Fitting a helical minibinder to bacterial Hfq

A binder for this site has to cover nonpolar side chains spread across beta strands while also accommodating backbone amides, tyrosines and an acidic loop. Burying the nonpolar parts is generally favorable, but polar groups that lose their water need new partners. The target is Hfq, a bacterial RNA-binding protein, and the binder is a helical protein of 93 residues. All structures here, and every rise or fall in binding, are computed predictions that no measurement has confirmed.

Target sequence: MGVKGQLLQDPFLNILRKERIPVSIYLVNGIKLQGQIDSFDQYVVLLKNSVTQMVYKHAISTIVPAKAISIPIPADTQTEQDEP

Starting binder: SDEKRRRYWRLVLRLAANLRELDAELADGETPAPELRRRVARIEEIRRETREAFAEYAAEVGESQEVEAMRVSEEAMARHIGELFAEVRRALQ

Structure prediction before any mutation:
Amino acid sequence: MGVKGQLLQDPFLNILRKERIPVSIYLVNGIKLQGQIDSFDQYVVLLKNSVTQMVYKHAISTIVPAKAISIPIPADTQTEQDEP
Amino acid sequence: SDEKRRRYWRLVLRLAANLRELDAELADGETPAPELRRRVARIEEIRRETREAFAEYAAEVGESQEVEAMRVSEEAMARHIGELFAEVRRALQ
């Protein structure tokens, strides 16, 4: 469990939530979920479409926004990324 | 089935909240052993209820992409809980 990895996810998820950007969430087994980030905390993400789905963050492999976004990234690193 | 899915969701949120508290209690290092044991017991109880809620929902609606996603989350939660409980056992020694 990487401590800094969770901090780097918060700005990304927060932008997606605030701007209501549609996302695809890929789970570690390849399942693709689609919707908008309604809310999130340290352990879970609420994904909303026709219904709300609760997804445990550690089950997520990749979150892909439907459109390009500008992420305010700390100067140091963005080499820590979600890996299968 | 909507009610069972919402019950599952509520239990996952309660479980997540308790995991967050355990994580903080381990990081703090000042939490007394009886309180750590009480936290573990509460997490185990919520975990059991969460598994039961998931099983009841899955049995009612059958296999689907949603149920598979829930199963992946259940497995990831179980693994994370196991890691935290190992840290608790080490801290109680």
């Amino acid at each position: 469990m990487g401590v800094k990895g969770q901090l780097l996810q918060d700005p990304f998820l927060n932008i997606l939530r605030k701007e209501r950007i549609p996302v695809s969430i890929y789970l570690v087994n390849g399942i693709k979920l689609q919707g908008q980030i309604d809310s999130f905390d340290q352990y879970v993400v609420l994904l909303k479409n026709s219904v709300t789905q609760m997804v445990y963050k550690h089950a997520i492999s990749t979150i892909v926004p439907a459109k390009a976004i500008s992420i305010p990234i700390p100067a140091d690193t963005q080499t820590e990324q979600d890996e299968p | 089935s909507d009610e069972k899915r919402r019950r599952y969701w509520r239990l996952v949120l309660r479980l997540a909240a308790n995991l967050r508290e355990l994580d903080a209690e381990l990081a703090d290092g000042e939490t007394p052993a009886p309180e750590l044991r009480r936290r573990v017991a509460r997490i185990e109880e919520i975990r059991r209820e969460t598994r039961e809620a998931f099983a009841e929902y899955a049995a009612e609606v059958g296999e689907s992409q949603e149920v598979e996603a829930m199963r992946v989350s259940e497995e990831a939660m179980a693994r994370h809980i196991g890691e935290l409980f190992a840290e608790v056992r080490r801290a109680l020694q």

At the outset, the binder's first helix lies across the target's Met54 and reaches its Asp41 to Tyr43 loop. The third helix covers the target's Leu27, Ile31, Leu33 and Tyr56. Each mutant is made from the running best, initially this design, and is compared with it.

The first mutant has isoleucine in place of Arg5, and computed binding stays about level. The arginine, early in the first helix, rests against the target's Val51 and hydrogen bonds to its Thr52 backbone. Isoleucine makes no lasting contact, while the binder's His80 gains a hydrogen bond to the target's His58. The starting design is kept.

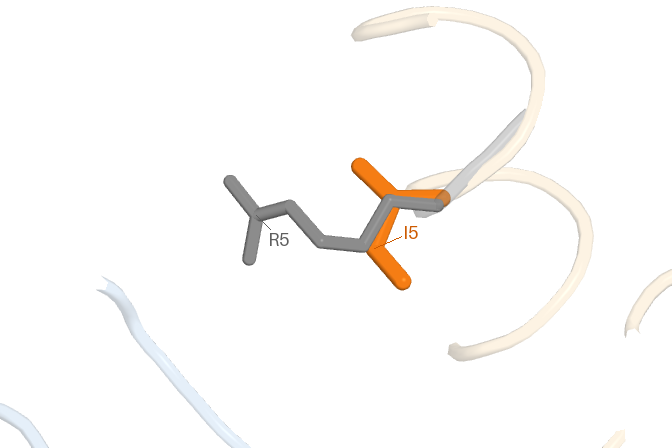
Isoleucine (orange) in place of Arg5 (gray, overlaid on the new pose), with no target residue near enough to appear in the blue used for them in close-ups. In every panel, a dashed line is a polar contact in that particular model; the text counts only contacts that most of the models share.

With phenylalanine in place of Trp9 and isoleucine in place of Ala16, computed binding goes up. The smaller ring still covers the target's Leu46 and Met54 but leaves Thr52, and isoleucine reaches the target's Val44 as well as Tyr43. Either first-helix change could be responsible, and both enter the running best.

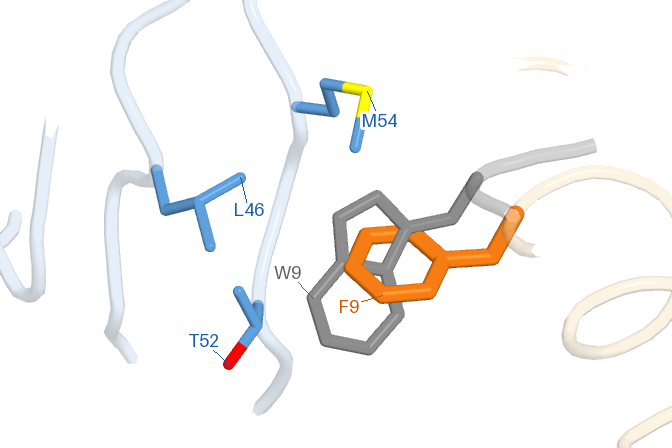
Phenylalanine in place of Trp9, with the target's Leu46, Thr52 and Met54.

Serine in place of the new Ile16 raises computed binding. Nonpolar contact with the target's Tyr43 and Val44 gives way to a hydrogen bond with its Asp41, and the binder's His80 gains hydrogen bonds to the target's Tyr43 and His58. A small hydroxyl appears to suit the neighboring carboxylate better than a branched hydrocarbon does. Ser16 is carried forward.

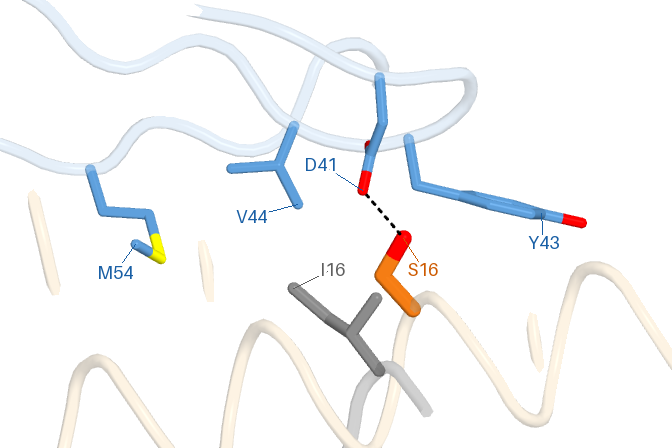
Serine in place of Ile16, with the target's Asp41, Tyr43, Val44 and Met54.

When arginines stand in place of both Gln65 and Glu68, computed binding goes down. Both original third-helix residues lie against the target's Ile31. The binder's Arg65 instead bonds to the target's Lys32 backbone, and the other arginine only grazes Ile31. The new bond may not repay the lost packing, so neither substitution is kept.

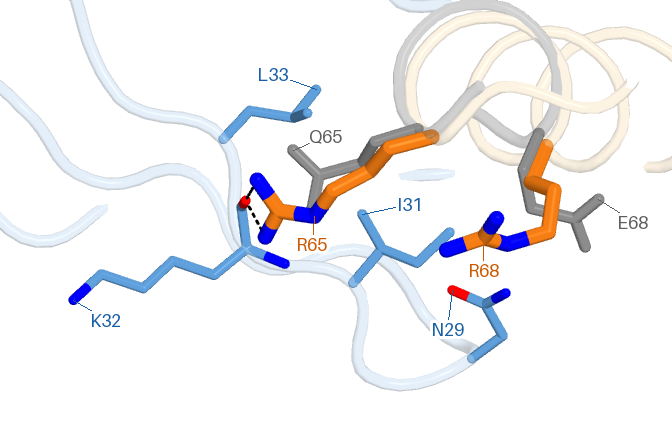
Arginines in place of Gln65 and Glu68, with the target's Asn29, Ile31, Lys32 and Leu33.

Tyrosines in place of Phe9 and Arg20 lower computed binding. The first retains the target's Met54 but lets go of Thr52 and Gln53. The second still touches the target's Gln42, but gives up its Tyr43 and the salt bridge to its Asp41, which a neutral ring cannot make. Either set of losses could explain the drop, and the pair is discarded.

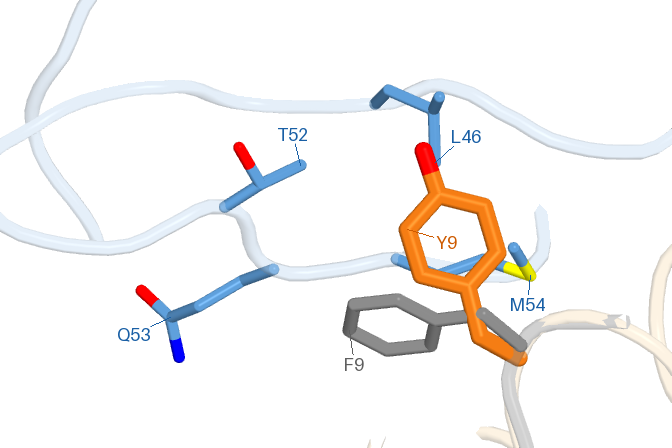
Tyrosine in place of Phe9, with the target's Leu46, Thr52, Gln53 and Met54.

The next mutant carries asparagine in place of Ser16, and computed binding falls. Asparagine leans on the target's Tyr43 without bonding to Asp41, and the binder's His80 loses its hydrogen bonds to the target's Tyr43 and His58. Polarity alone seems insufficient, since a donor must also have suitable reach and direction. Serine stays.

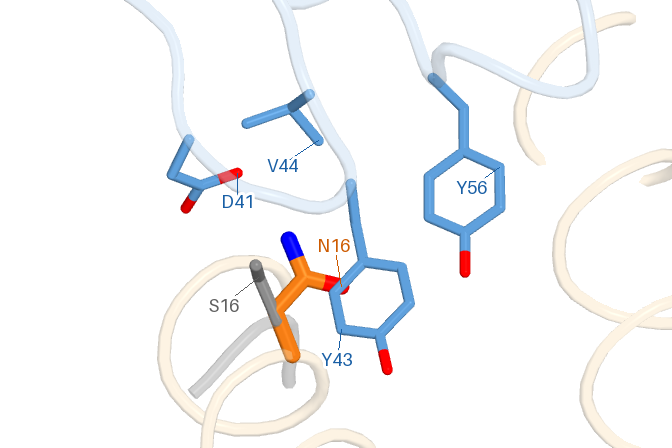
Asparagine in place of Ser16, with the target's Asp41, Tyr43, Val44 and Tyr56.

Isoleucine in place of Ala69, together with asparagine in place of Ser73, sends computed binding up. Alanine touches only the target's Leu33, whereas isoleucine also reaches Leu27 and Ile31. Asparagine keeps serine's hydrogen bond to the target's Tyr56 backbone, adds one to its Met54 backbone, and nestles against its Val55 and Tyr56. An amide can both donate and accept, which plausibly suits an exposed strand. Both third-helix substitutions join the running best, their separate shares unknown.

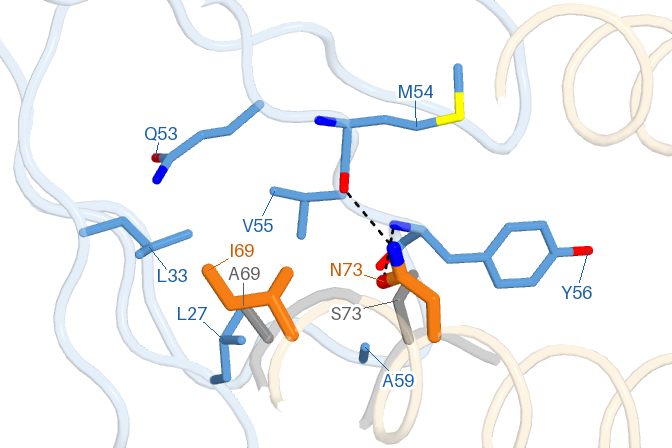
Isoleucine in place of Ala69 and asparagine in place of Ser73, with target residues including Leu27, Leu33, Met54 and Tyr56.

Phenylalanine in place of Met70 leaves computed binding essentially unchanged. Although this position is on the third helix, neither side chain holds a contact with the target, so the ring probably has little to contribute. Methionine is retained.

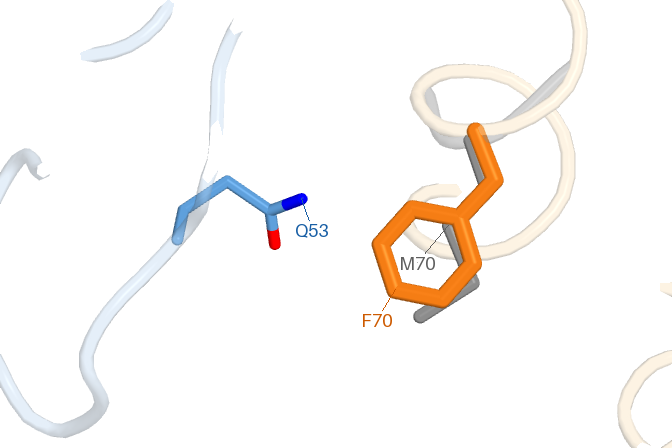
Phenylalanine in place of Met70, with the target's Gln53.

With threonine in place of Ser16 and leucine in place of Ile69, computed binding goes down. Threonine has a hydroxyl, yet it sits against the target's Tyr43 without the Asp41 bond. Leucine keeps the target's Leu33 but shifts from Leu27 and Ile31 toward Gln53 and Val55. Even conservative substitutions can redirect contacts, and neither is adopted.

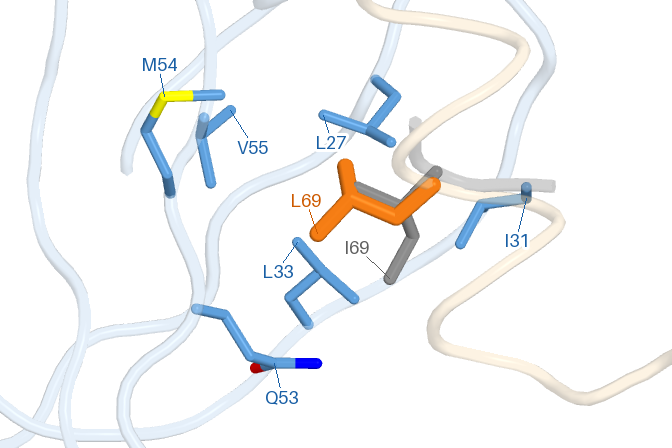
Leucine in place of Ile69, with target residues including Leu27, Ile31, Leu33, Gln53 and Val55.

For isoleucine in place of Thr50, computed binding goes up. Neither residue at this second-helix position steadily touches the target. Elsewhere, the binder's Leu19 gains the target's Tyr56, while the binder's Ile69 loses the target's Ile31. The helices may settle differently, but the contacts do not clearly explain the gain. This mutant becomes the running best.

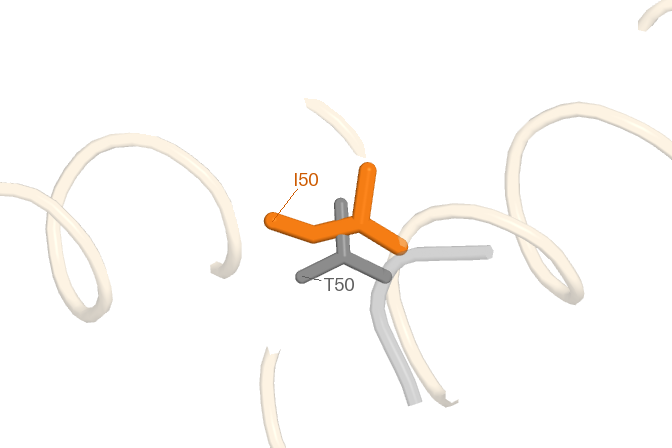
Isoleucine in place of Thr50, with no target residue close enough to draw.

Threonine in place of Arg5 and tryptophan in place of Val72 bring computed binding down sharply. Threonine drops the bond to the target's Thr52 backbone. Where valine touches the target's Asn29, tryptophan also spreads over Leu27, Val28 and Ala59 and bonds to the Ala59 backbone. Meanwhile the binder's Ile69 loses the target's Leu27, suggesting that the large ring makes its contacts at a neighbor's expense. Both are rejected.

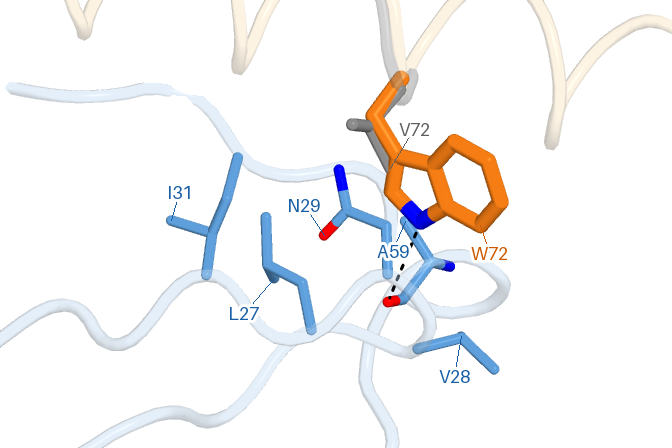
Tryptophan in place of Val72, with the target's Leu27, Val28, Asn29, Ile31 and Ala59.

Another mutant has lysine in place of Val72 and valine in place of Ile81, and its computed binding is far lower. Lysine still meets the target's Asn29, perhaps at the cost of partly burying a charge. The valine loses isoleucine's faint touch on the target's Tyr56, and the binder's Leu19 and His80 stop packing against that ring. Either change could matter, and neither is kept.

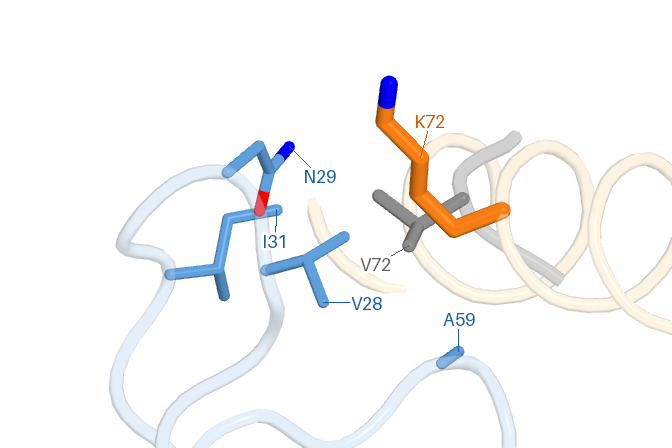
Lysine in place of Val72, with the target's Val28, Asn29, Ile31 and Ala59.

Tyrosine in place of Leu19 causes a large fall in computed binding. Both side chains lie against the target's Tyr43 and Tyr56, so the contacts alone do not account for it. Possibly a broad, rigid ring with a polar tip fits this space less well than leucine, which stays.

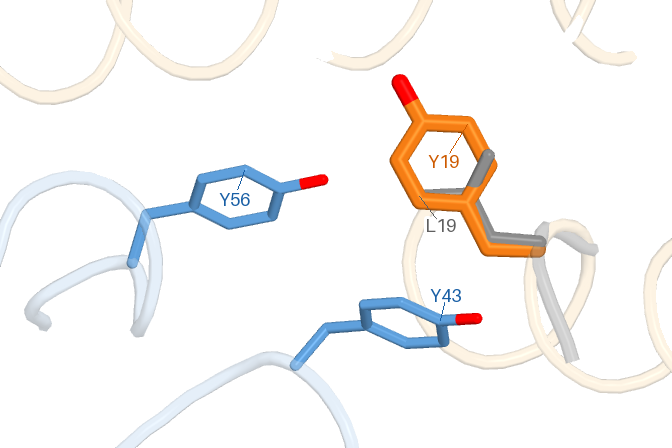
Tyrosine in place of Leu19, with the target's Tyr43 and Tyr56.

With lysines in place of Arg5 and Arg20, computed binding holds about steady. The first preserves the hydrogen bond to the target's Thr52 backbone. The second only brushes the target's Gln42 and Tyr43, where arginine rests on Gln42. Conserving the positive charge may make these exchanges tolerable, but the running best keeps its arginines.

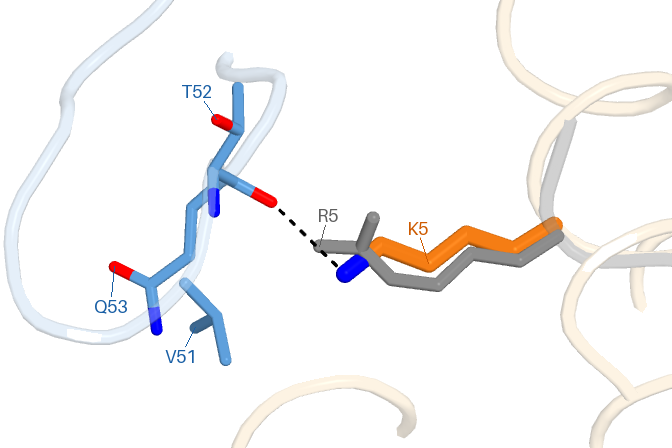
Lysine in place of Arg5, with the target's Val51, Thr52 and Gln53.

Aspartate in place of Ser16, paired with tryptophan in place of Glu66, drives computed binding far down. Beforehand, serine bonds to the target's Asp41 and touches Tyr43, while glutamate skims the target's Thr52 and Gln53. The mutant cannot be placed reliably, so its contacts are unknown. Repulsion between the two aspartates is plausible, though tryptophan may contribute. The pair is dropped.

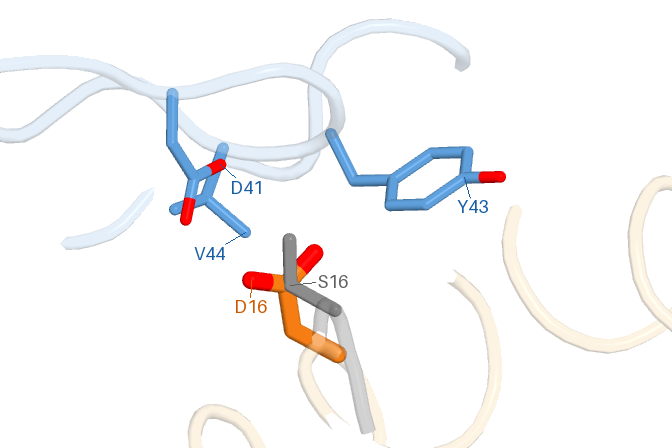
Aspartate in place of Ser16, with the target's Asp41, Tyr43 and Val44.

When tyrosine stands in place of Ala76, computed binding drops steeply. Alanine's methyl group sits against the target's His58 and Ala59. Tyrosine keeps these and reaches the target's Val28, but the binder's Leu19 and His80 lose their packing on the target's Tyr56. The ring probably props open a close-fitting part of the interface, and alanine remains.

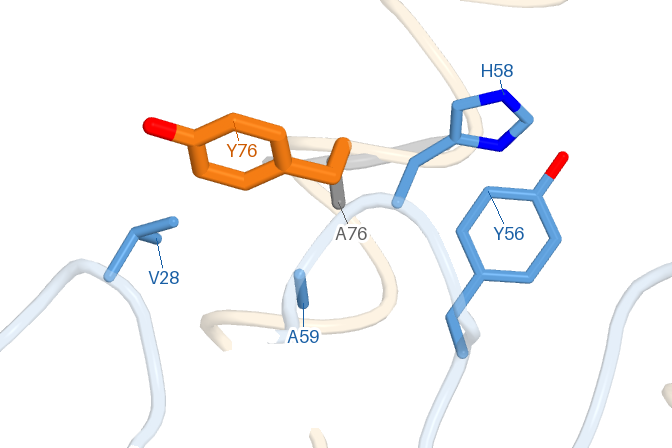
Tyrosine in place of Ala76, with the target's Val28, Tyr56, His58 and Ala59.

Alanine in place of Ser16 and isoleucine in place of Met77 take computed binding down. Alanine touches the target's Tyr43 but has no hydroxyl for Asp41. Isoleucine, like methionine, meets the target's Tyr56, although the binder's Leu19 slips off that ring. The missing bond fits the earlier pattern, but both substitutions may share the blame. Neither goes forward.

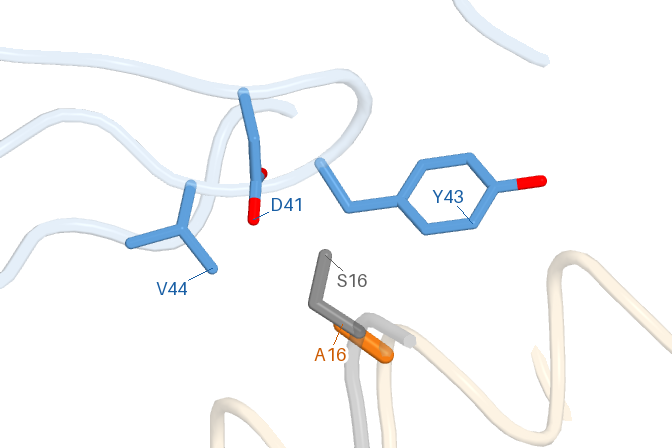
Alanine in place of Ser16, with the target's Asp41, Tyr43 and Val44.

With phenylalanine in place of Arg5 and histidine in place of Tyr8, computed binding goes down a long way. Phenylalanine merely grazes the target's Thr52 instead of bonding to its backbone, and histidine loses tyrosine's slight contact with the target's Met54. The binder's His80 also loses its hydrogen bond to the target's Tyr56. Because isoleucine at binder position 5 is tolerated in the starting design, the lost Thr52 bond is unlikely to be the whole cause. The running best is unchanged.

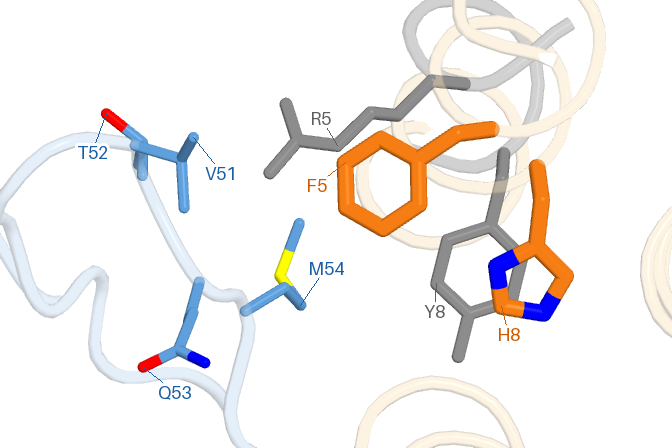
Phenylalanine in place of Arg5 and histidine in place of Tyr8, with the target's Val51, Thr52, Gln53 and Met54.

Valine in place of Ser16 and serine in place of His80 lower computed binding greatly. Valine keeps the target's Tyr43 but cannot bond to Asp41. The new serine hydrogen bonds to the target's Tyr56 and His58 and still rests on Tyr56, but lacks histidine's packing against the target's Tyr43 and His58. The binder's Leu19 also leaves the target's Tyr56. These losses together appear to outweigh the added bond, and the mutant is set aside.

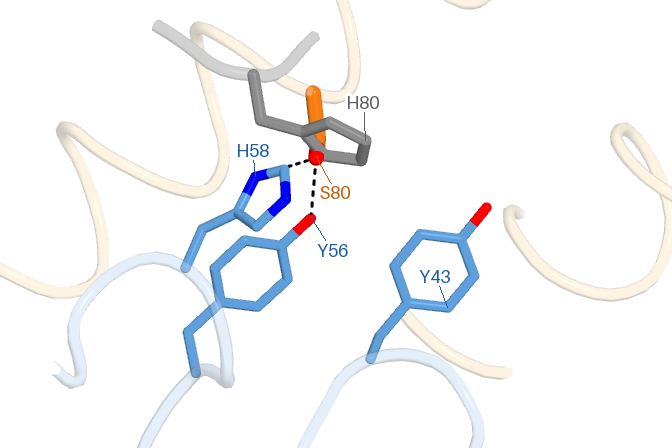
Serine in place of His80, with the target's Tyr43, Tyr56 and His58.

The best design overall has phenylalanine in place of Trp9, serine in place of Ala16, isoleucine in place of both Thr50 and Ala69, and asparagine in place of Ser73. Its computed binding is far above that of the start, and its interface is predicted with confidence.

Final binder: SDEKRRRYFRLVLRLSANLRELDAELADGETPAPELRRRVARIEEIRREIREAFAEYAAEVGESQEVEIMRVNEEAMARHIGELFAEVRRALQ

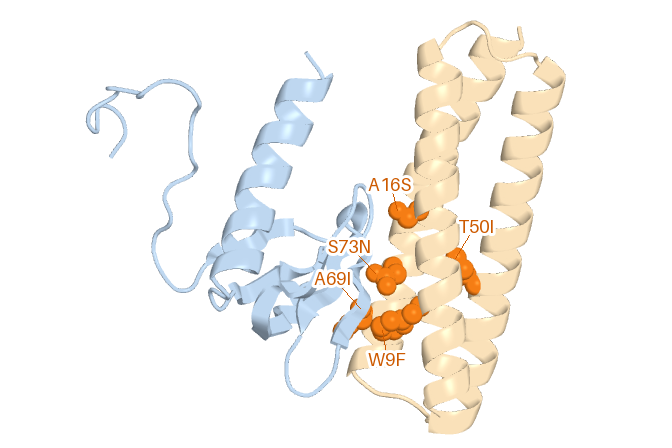
The whole final complex, with the target pale blue, the binder pale orange and the side chains that differ from the start as orange spheres.

On the binder's first helix, the predictions favor nonpolar side chains at positions 9, 12 and 13 to cover the target's Met54, and leucine at 19 against the target's Tyr43 and Tyr56. Binder position 16 does best with serine, the only residue tried there that is seen to bond to the target's Asp41. Arginine and lysine serve about equally at binder positions 5 and 20.

On the third helix, the predictions favor isoleucine at 69 against the target's Leu27 and Leu33, combined with asparagine at 73 to satisfy the target's Met54 and Tyr56 backbone. The binder's Val72 and Ala76 stay compact, while its Met77 and His80 cover the target's Tyr56. Away from the interface, isoleucine at binder position 50 helps for reasons that remain unclear.

The predictions argue most directly against tyrosine at binder positions 19 and 76 and asparagine at 16. With less certainty, because the evidence comes from paired substitutions, they also discourage bulk or charge at 72, an acid at 16, arginines at 65 and 68, and removal of the ring at 80. Several of the steepest falls coincide with lost packing around the target's Tyr56, so the favored binder keeps that ring closely covered and gives the nearby polar groups well-placed partners.